Nanobody mutations against type III pantothenate kinase from Bacillaceae

The target is type III pantothenate kinase from Bacillaceae, and the binder is a nanobody. Residue numbers simply count along each chain as shown.

Target sequence: MLLAMDIGNTTISTGLYRDQKRVFEWVIQTDYDKTVDEYGVLLGQLFMMNGQLIDEVTDVMVSSVVPPLDDPIRRMFIRYFKVDPVFVGPGVKTGLNILADNPREVGSDRISNAVGALAVYEAPFIIVDFGTATTFCYVNESRQYAGGVIAPGMGIAMEALYDKASKLPKIDLAGTETVIGRNTTEAMRSGYLYGYVGQVEGIVGRINHEIGTSATVIATGEHAELLADYSRVIDHVHPHLTLDGLHVLHSKQQQ

Starting nanobody: QVQLQESGGGLVQAGGSLRVSCAASGRTSIIIAMAWFRQAPGKEREFLAAMTRQGLTGYGDSVRGRFTISRDYAKNSVDLQLDGLRPEDTAVYYCAAMVLDPEDEGRFFVQYWGQGTQVTVSS

A model of the two together, with the target as the first chain:
């Protein structure tokens, strides 16, 4: 069984893969202060609660954009799972041609997304990932990672507004029927919903203009389904794309 | 070392109920979670329910709403109440414990298993 782990700045996502299929997934909050043993106990309990056996994990693939957690997490897997995890990075075969000026600057999460999408969808495509940042990754007709866009994520933006505006309530992203709100809560919901949809449509539109064609748009991450319901440009919602990408990367290492 | 002993299995008619118990002995302070599994002849082991040291519970989909995991502090046991039993529930029922041993080098998880208790549901 493969364990795939995506260590993000806000959350850590984990998926278990058996017979080429994701059988379990869970998300925990990223905690920079948690010890090797605290992570070990947490994962051990999550396995037991879902009826999964630690001894059945034979391989671990990790995407990390949080360097301070790399060593603690590696040590945790070695100590408690008896598996030395493979971290996506230099020396890992991706099969992905990266056209960026410095390919090493492309985060392992974006590499994993591109590899996962290439296994399912026909290029060219744009991957929109609603994470800590909102990222747009363009894969061209030659199946090359050709660049992208990075914008502030929805969670960061909504938290910053709440923290900086003493009179505004904290609200969640939700659907609405009208654009012009008649009270503060309605105005905020409208601004979040149509603002983030508009950002996606505007950026996708500019990418399509620059490339001279329309790329398939694949959305992943938090609220992707809600935004897709209000978007004219999102063609597919692919939950857990980063984890599926790690599964594909693992398969490539076995070849 | 941790030792697990299942009890409470037996023969019961369809629609009936049964309570199986798992008593833990030895170094029980290192147990962080306990679970119940079952295995019918020729089938893979199936997860039924688990309880953490803190009292959080999880259930397998096939038994949700029919089986209830609980702790009996007087017996120092983790019990599984089997309600609405069907002939397809016939299996050997196993207790498992997840332990974290702080005194062993490496502080690793070890899963201990009981010998199992037979549950037979007649039609």

Every structure and every outcome here is computed; nobody has made these nanobodies or measured whether they bind.

The first parent is the starting nanobody, and M98 lies in its CDR3. Answer with up, down, or flat: how does the M98→L variant affect binding?

Prediction: Up. L98 becomes part of the parent. M98 rests against the target's M48 and I54; L98 keeps M48 and exchanges I54 for G44. Both side chains are apolar and similar in size, which probably explains why the contact survives, though not why the design gains.

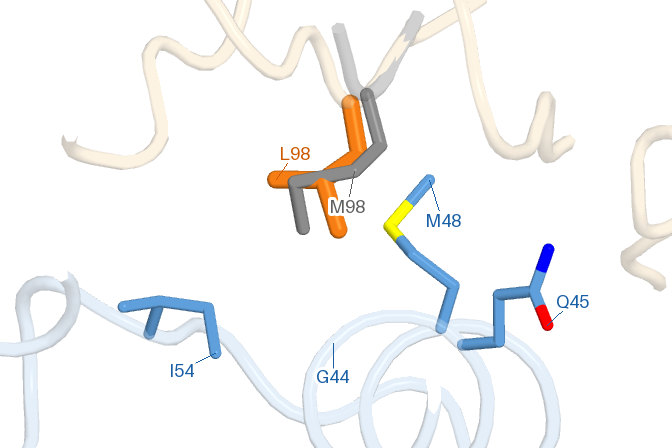
Close-up of M98→L with the target's G44, Q45, M48 and I54; the old side chain is gray, the new one orange and the target's residues blue. Dashes in these pictures mark polar contacts in a single prediction; the description keeps to bonds found in a majority of the models.

The next step changes two CDR1 alanines and a CDR3 leucine together. Is binding to the target diminished in the A33→F + A35→W + L100→F variant?

Prediction: Yes, greatly diminished. The parent stays as it was. In it, A33 sits against the target's M48, A35 just reaches the same residue, and L100 covers the target's Y80. The model cannot place the three replacements reliably. Swapping two tiny side chains for large aromatic ones may crowd the interface, but the step cannot say which mutation does the harm.

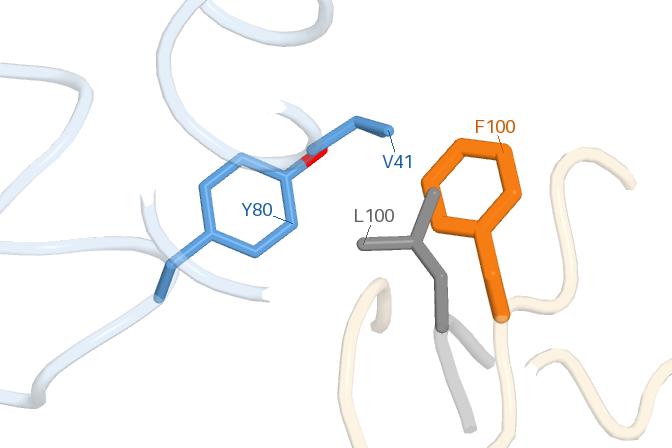
Close-up of L100→F with the target's V41 and Y80.

F108 is near the end of CDR3. Is binding to the target preserved, improved, or reduced following F108→M?

Prediction: Preserved. The parent is kept. F108 lies against the target's R79 and Y80, while M108 turns up against K82 instead. One apolar side chain replaces another, and the position probably tolerates either.

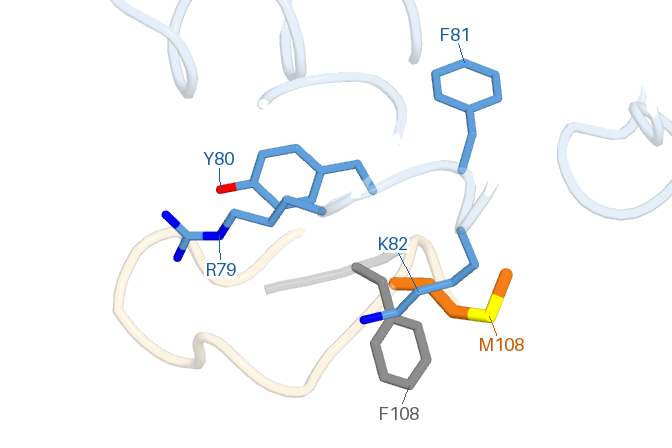
Close-up of F108→M with the target's R79, Y80, F81 and K82.

R53 belongs to CDR2. Would R53→G leave the binder binding the target any differently from the parent?

Prediction: No, essentially no differently. The parent keeps R53. The arginine only grazes the target's Q45, and so does the glycine. Losing a long, charged side chain costs little here, probably because it was doing little.

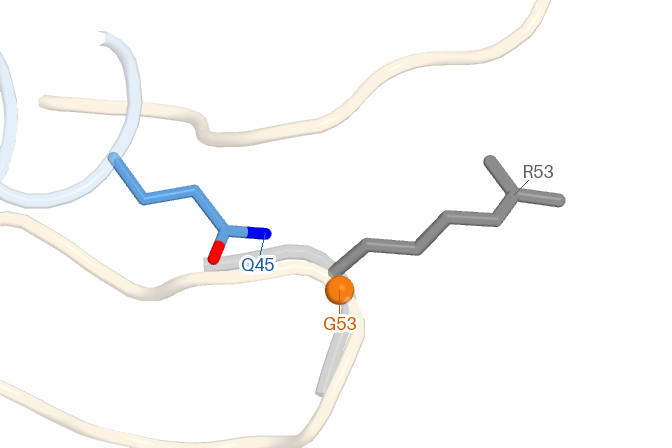
Close-up of R53→G with the target's Q45.

R107 is in CDR3. Would R107→K likely compromise the hold of the binder on the target?

Prediction: Unlikely; the hold probably stays the same. The parent is unchanged. In this parent's model R107 makes no lasting contact with the target, and K107 makes only faint ones with R79 and Y80. The positive charge is also retained, so a neutral result is unsurprising.

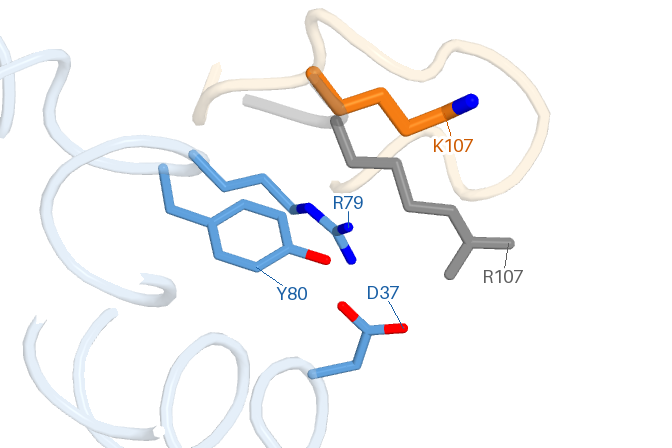
Close-up of R107→K with the target's D37, R79 and Y80.

I32 is a CDR1 residue. Answer with up, down, or flat: how does the I32→Y variant affect binding?

Prediction: Down. I32 stays. It lies against the target's V41 and Q45, and its backbone hydrogen-bonds to Q45. Y32 keeps the backbone bond and V41 but loses its packing against Q45. Tyrosine is bulkier and more polar than isoleucine, which may suit the spot beside V41 less well.

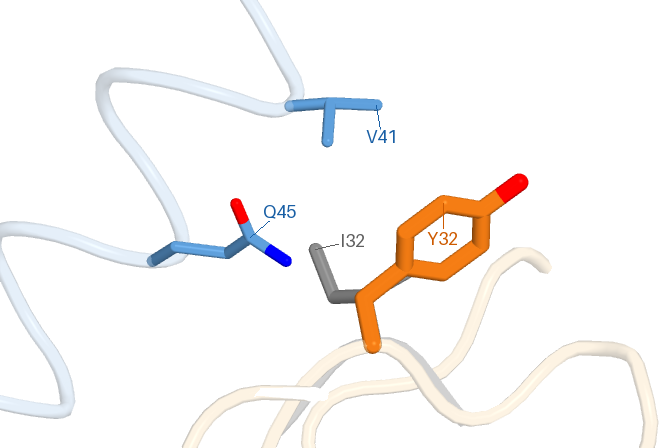
Close-up of I32→Y with the target's V41 and Q45.

F109 is in CDR3. Is binding to the target diminished in the F109→L variant?

Prediction: No, it is undiminished, though not enhanced either. F109 remains in the parent. It reaches the target's G40, G44, I54, Y80 and F81, whereas the smaller L109 holds only I54 and Y80. Around it, A35, A50 and Q111 all gain contact with M48, which may make up for the loss.

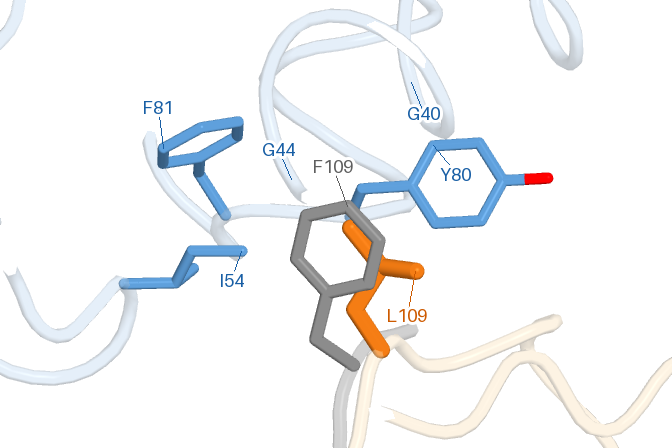
Close-up of F109→L with the target's G40, G44, I54, Y80 and F81.

This step joins two CDR2 mutations to one in CDR3. Is binding to the target preserved, improved, or reduced following R53→G + G58→K + L100→Y?

Prediction: Reduced. None of the three is carried forward. K58 gains packing on the target's M49 and a hydrogen bond to N50, and Y100 adds V41 to the parent's contact with Y80. Yet T52 loses its packing on Q45, and Q54 its hydrogen bond there. R53→G alone is neutral in this parent, so the fall probably involves the other two, but the contacts do not settle how.

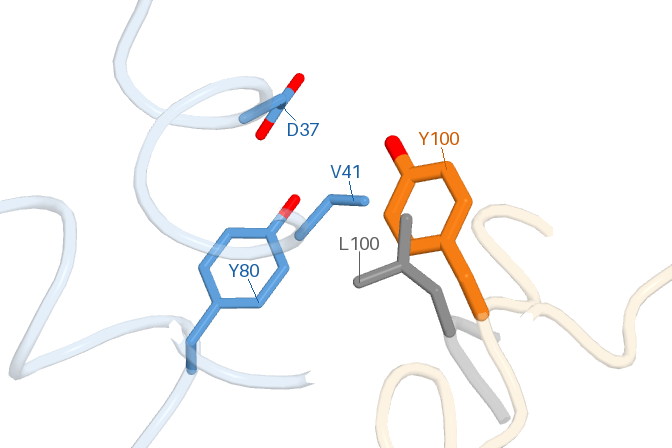
Close-up of L100→Y with the target's D37, V41 and Y80.

Q111 closes CDR3. Would Q111→Y leave the binder binding the target any differently from the parent?

Prediction: Yes, more strongly. Y111 joins L98 in the parent. Q111 only skims the target's M48, L53 and I54. Y111 settles against L53 and I54, and its side chain hydrogen-bonds to the backbone of I54. An aromatic ring with a polar hydroxyl plausibly serves both contacts at once.

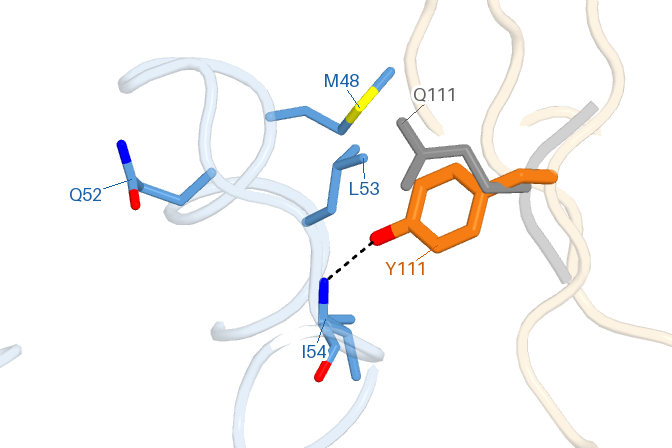
Close-up of Q111→Y with the target's M48, Q52, L53 and I54.

Y59 is in CDR2; A96 and F109 are in CDR3. Would Y59→F + A96→F + F109→Y likely compromise the hold of the binder on the target?

Prediction: Yes, likely compromising it severely. The parent is retained. Oddly, the model shows gains: F96 now packs on the target's M48, and Y109 adds hydrogen bonds to the backbone of G40 and G44. Against that, the binder's F37 loses G51 and Y111 loses L53. These contacts do not account for so large a drop, and no single mutation can be blamed.

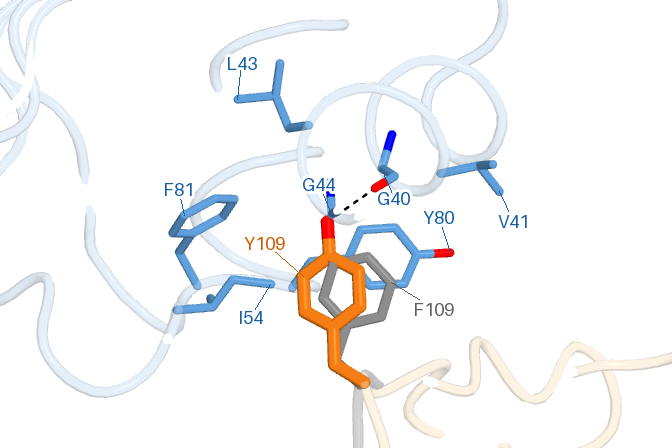
Close-up of F109→Y with the target's G40, V41, L43, G44, I54, Y80 and F81.

T52 is in CDR2. Answer with up, down, or flat: how does the T52→N variant affect binding?

Prediction: Down. T52 stays. It packs on the target's Q45 and M49, while N52 scarcely meets either. Asparagine is more polar and lacks threonine's methyl group, so it is probably a poorer partner for M49. I32 also loses its contacts with V41 and Q45.

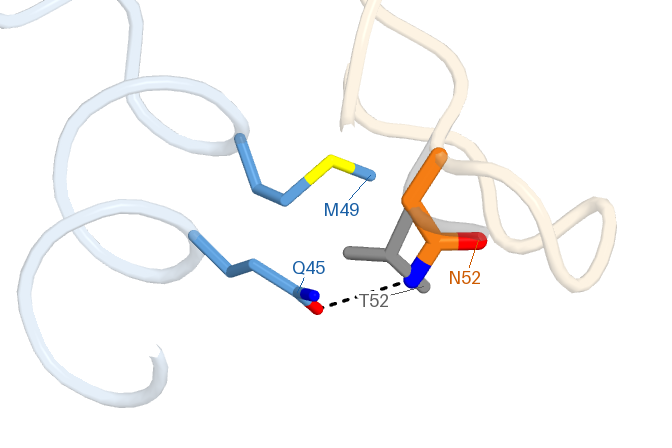
Close-up of T52→N with the target's Q45 and M49.

One CDR2 mutation now comes with two in CDR3. Is binding to the target diminished in the Q54→N + L98→I + Y111→W variant?

Prediction: Yes, greatly diminished. The parent stands. In it, Q54 hydrogen-bonds to the target's Q45, L98 packs on G44 and M48, and Y111 holds L53 and I54. None of the replacements has a trustworthy modelled position, so the cause stays open, as does each mutation's share.

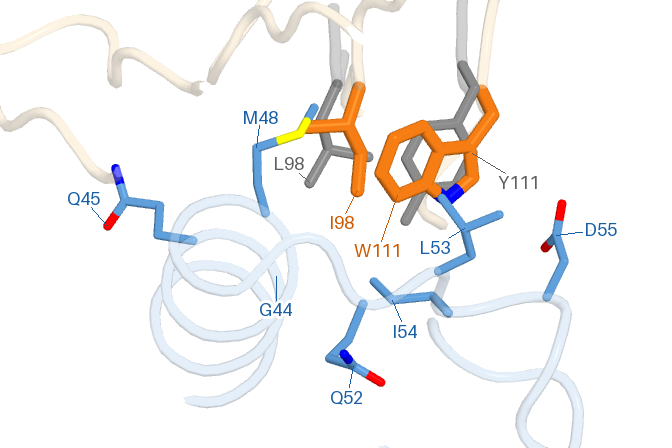
Close-up of Y111→W and L98→I with the target's G44, Q45, M48, Q52, L53, I54 and D55.

A33 in CDR1 is changed alone this time. Is binding to the target preserved, improved, or reduced following A33→V?

Prediction: Reduced. A33 is kept. V33 holds the target's M48 and adds Q45, but I32 loses its contacts with Q45 and L56 its packing on M49. The extra bulk evidently brings no predicted benefit, although the contacts do not prove why it costs.

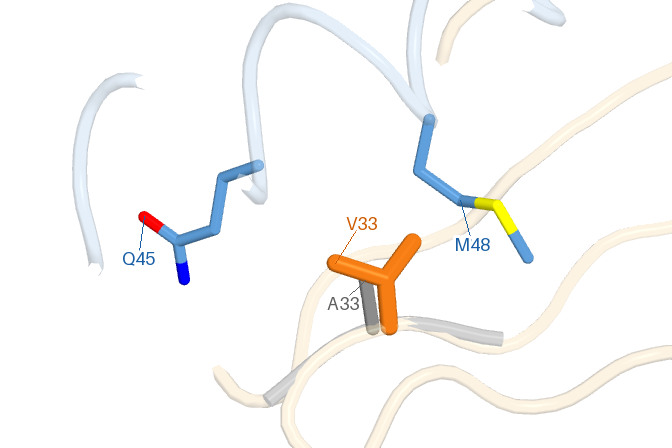
Close-up of A33→V with the target's Q45 and M48.

The next variant changes CDR1, CDR2 and CDR3 at once. Would I32→L + G58→N + R107→P leave the binder binding the target any differently from the parent?

Prediction: Yes, more strongly. All three enter the parent, beside L98 and Y111. L32 keeps V41 and the backbone hydrogen bond to the target's Q45. N58 packs on M49, and its side chain hydrogen-bonds to that residue's backbone, where G58 had no side chain to offer. P107 gives up a salt bridge with D37. The new N58 contacts may help, but the gain belongs to the trio.

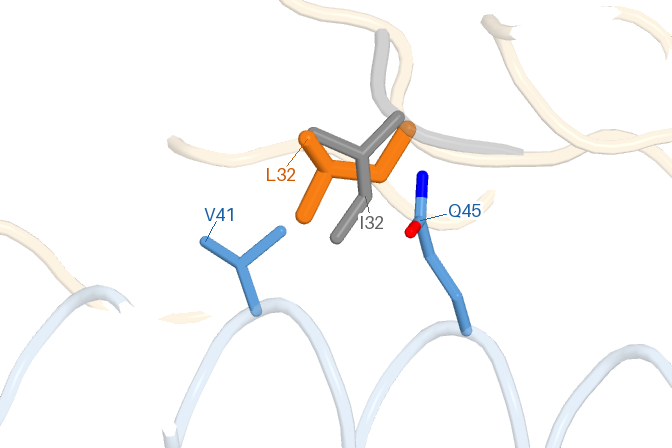
Close-up of I32→L with the target's V41 and Q45.

A33→V returns, now in the new parent. Would it likely compromise the hold of the binder on the target?

Prediction: Unlikely; the hold probably stays the same. A33 nevertheless remains. V33 touches the target's Q45, M48 and M49, while L32, T52 and Q54 each lose a contact with Q45. Gains and losses may roughly cancel. The same mutation lowers the earlier parent, so its effect depends on its surroundings.

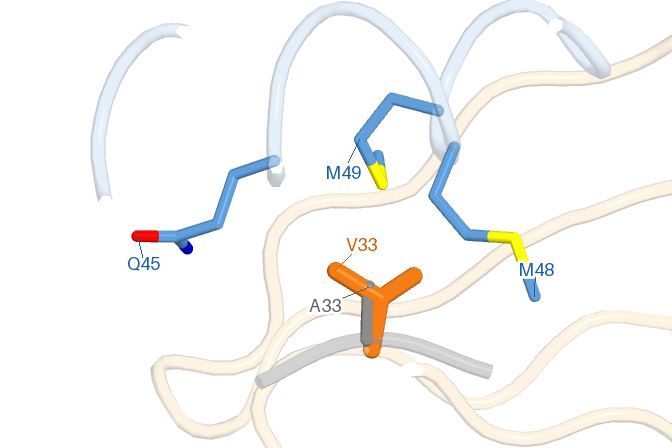
Close-up of A33→V with the target's Q45, M48 and M49.

Three positions now go back to their starting residues. Answer with up, down, or flat: how does the L32→I + N58→G + Y111→Q variant affect binding?

Prediction: Down, by a wide margin. The parent is unchanged. I32 regains packing on the target's Q45, but G58 loses the hydrogen bond to M49, and Q111 merely brushes M48, L53 and I54. Since Q111→Y helps on its own earlier, losing Y111 probably contributes, though its share is not isolated.

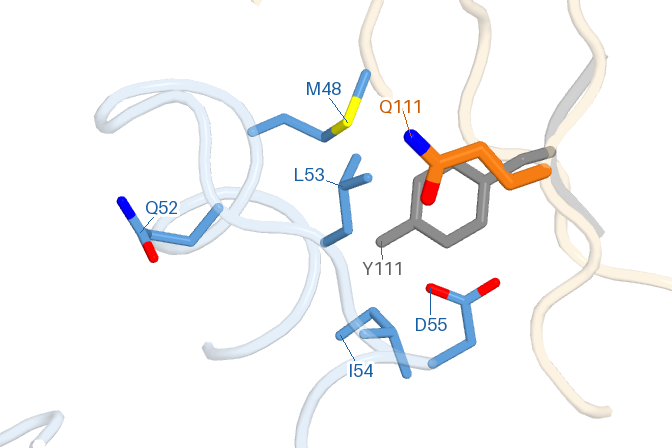
Close-up of Y111→Q with the target's M48, Q52, L53, I54 and D55.

A close relative puts alanine at position 58. Is binding to the target diminished in the L32→I + N58→A + Y111→Q variant?

Prediction: Yes, greatly diminished. The parent holds. A58 still packs on the target's M49 but cannot make the side-chain hydrogen bond, and Q111 again has only faint contacts. Restoring some apolar bulk at 58 does not rescue the combination.

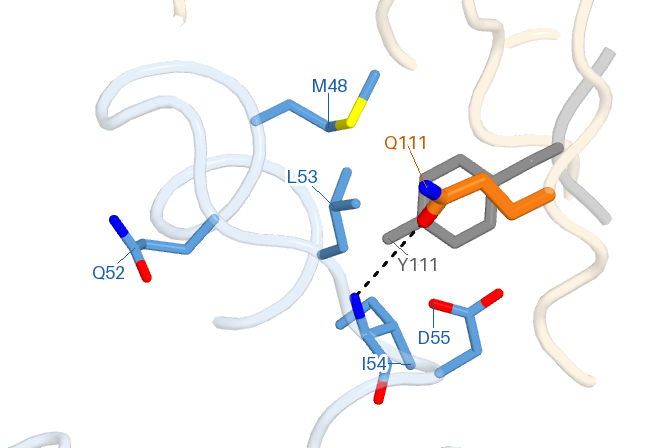
Close-up of Y111→Q with the target's M48, Q52, L53, I54 and D55.

The last parent is therefore the overall best. It carries I32→L, G58→N, M98→L, R107→P and Q111→Y, and is predicted to bind far better than the starting nanobody.

Final nanobody: QVQLQESGGGLVQAGGSLRVSCAASGRTSIILAMAWFRQAPGKEREFLAAMTRQGLTNYGDSVRGRFTISRDYAKNSVDLQLDGLRPEDTAVYYCAALVLDPEDEGPFFVYYWGQGTQVTVSS

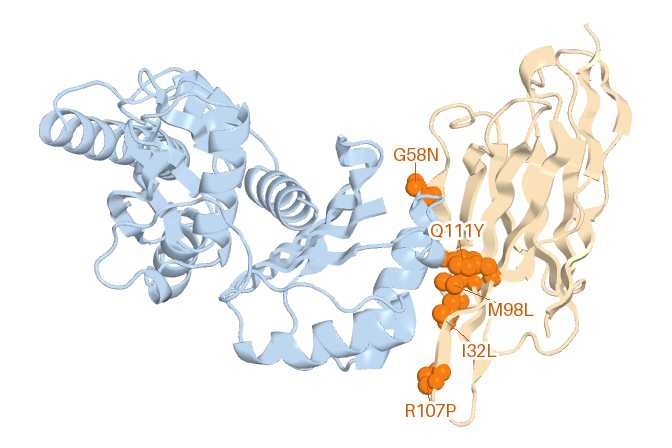
The whole final complex, with the target pale blue, the binder pale orange and the side chains that differ from the start shown as orange spheres.

What does this target want from a binder? The predictions favor a largely apolar surface laid against the target's V41, G44, M48, M49, I54 and Y80, with a few well-placed polar groups. Position 111 has the clearest lesson: tyrosine, which pairs an aromatic face with a hydrogen bond to the backbone of I54, beats glutamine. Position 98 favors leucine over methionine. Position 109 wants a sizeable apolar side chain, and phenylalanine and leucine do equally well. Position 32 suits isoleucine or leucine better than tyrosine, and position 52 prefers threonine to asparagine. Asparagine at 58 looks useful for its bond to the backbone of M49, but it is only tested in company.

Position 33 is best left small, since valine is neutral at best. Leucine at 100, against Y80, is also a sensible choice to keep, although its replacements are tried only within combinations. Positions 53, 107 and 108 appear tolerant, so they offer room for change but little promise of gain. The main things to avoid are polar replacements that weaken apolar packing, and several bulky mutations made at once. A new contact in a model is not enough: some variants gain hydrogen bonds and are still predicted to bind worse.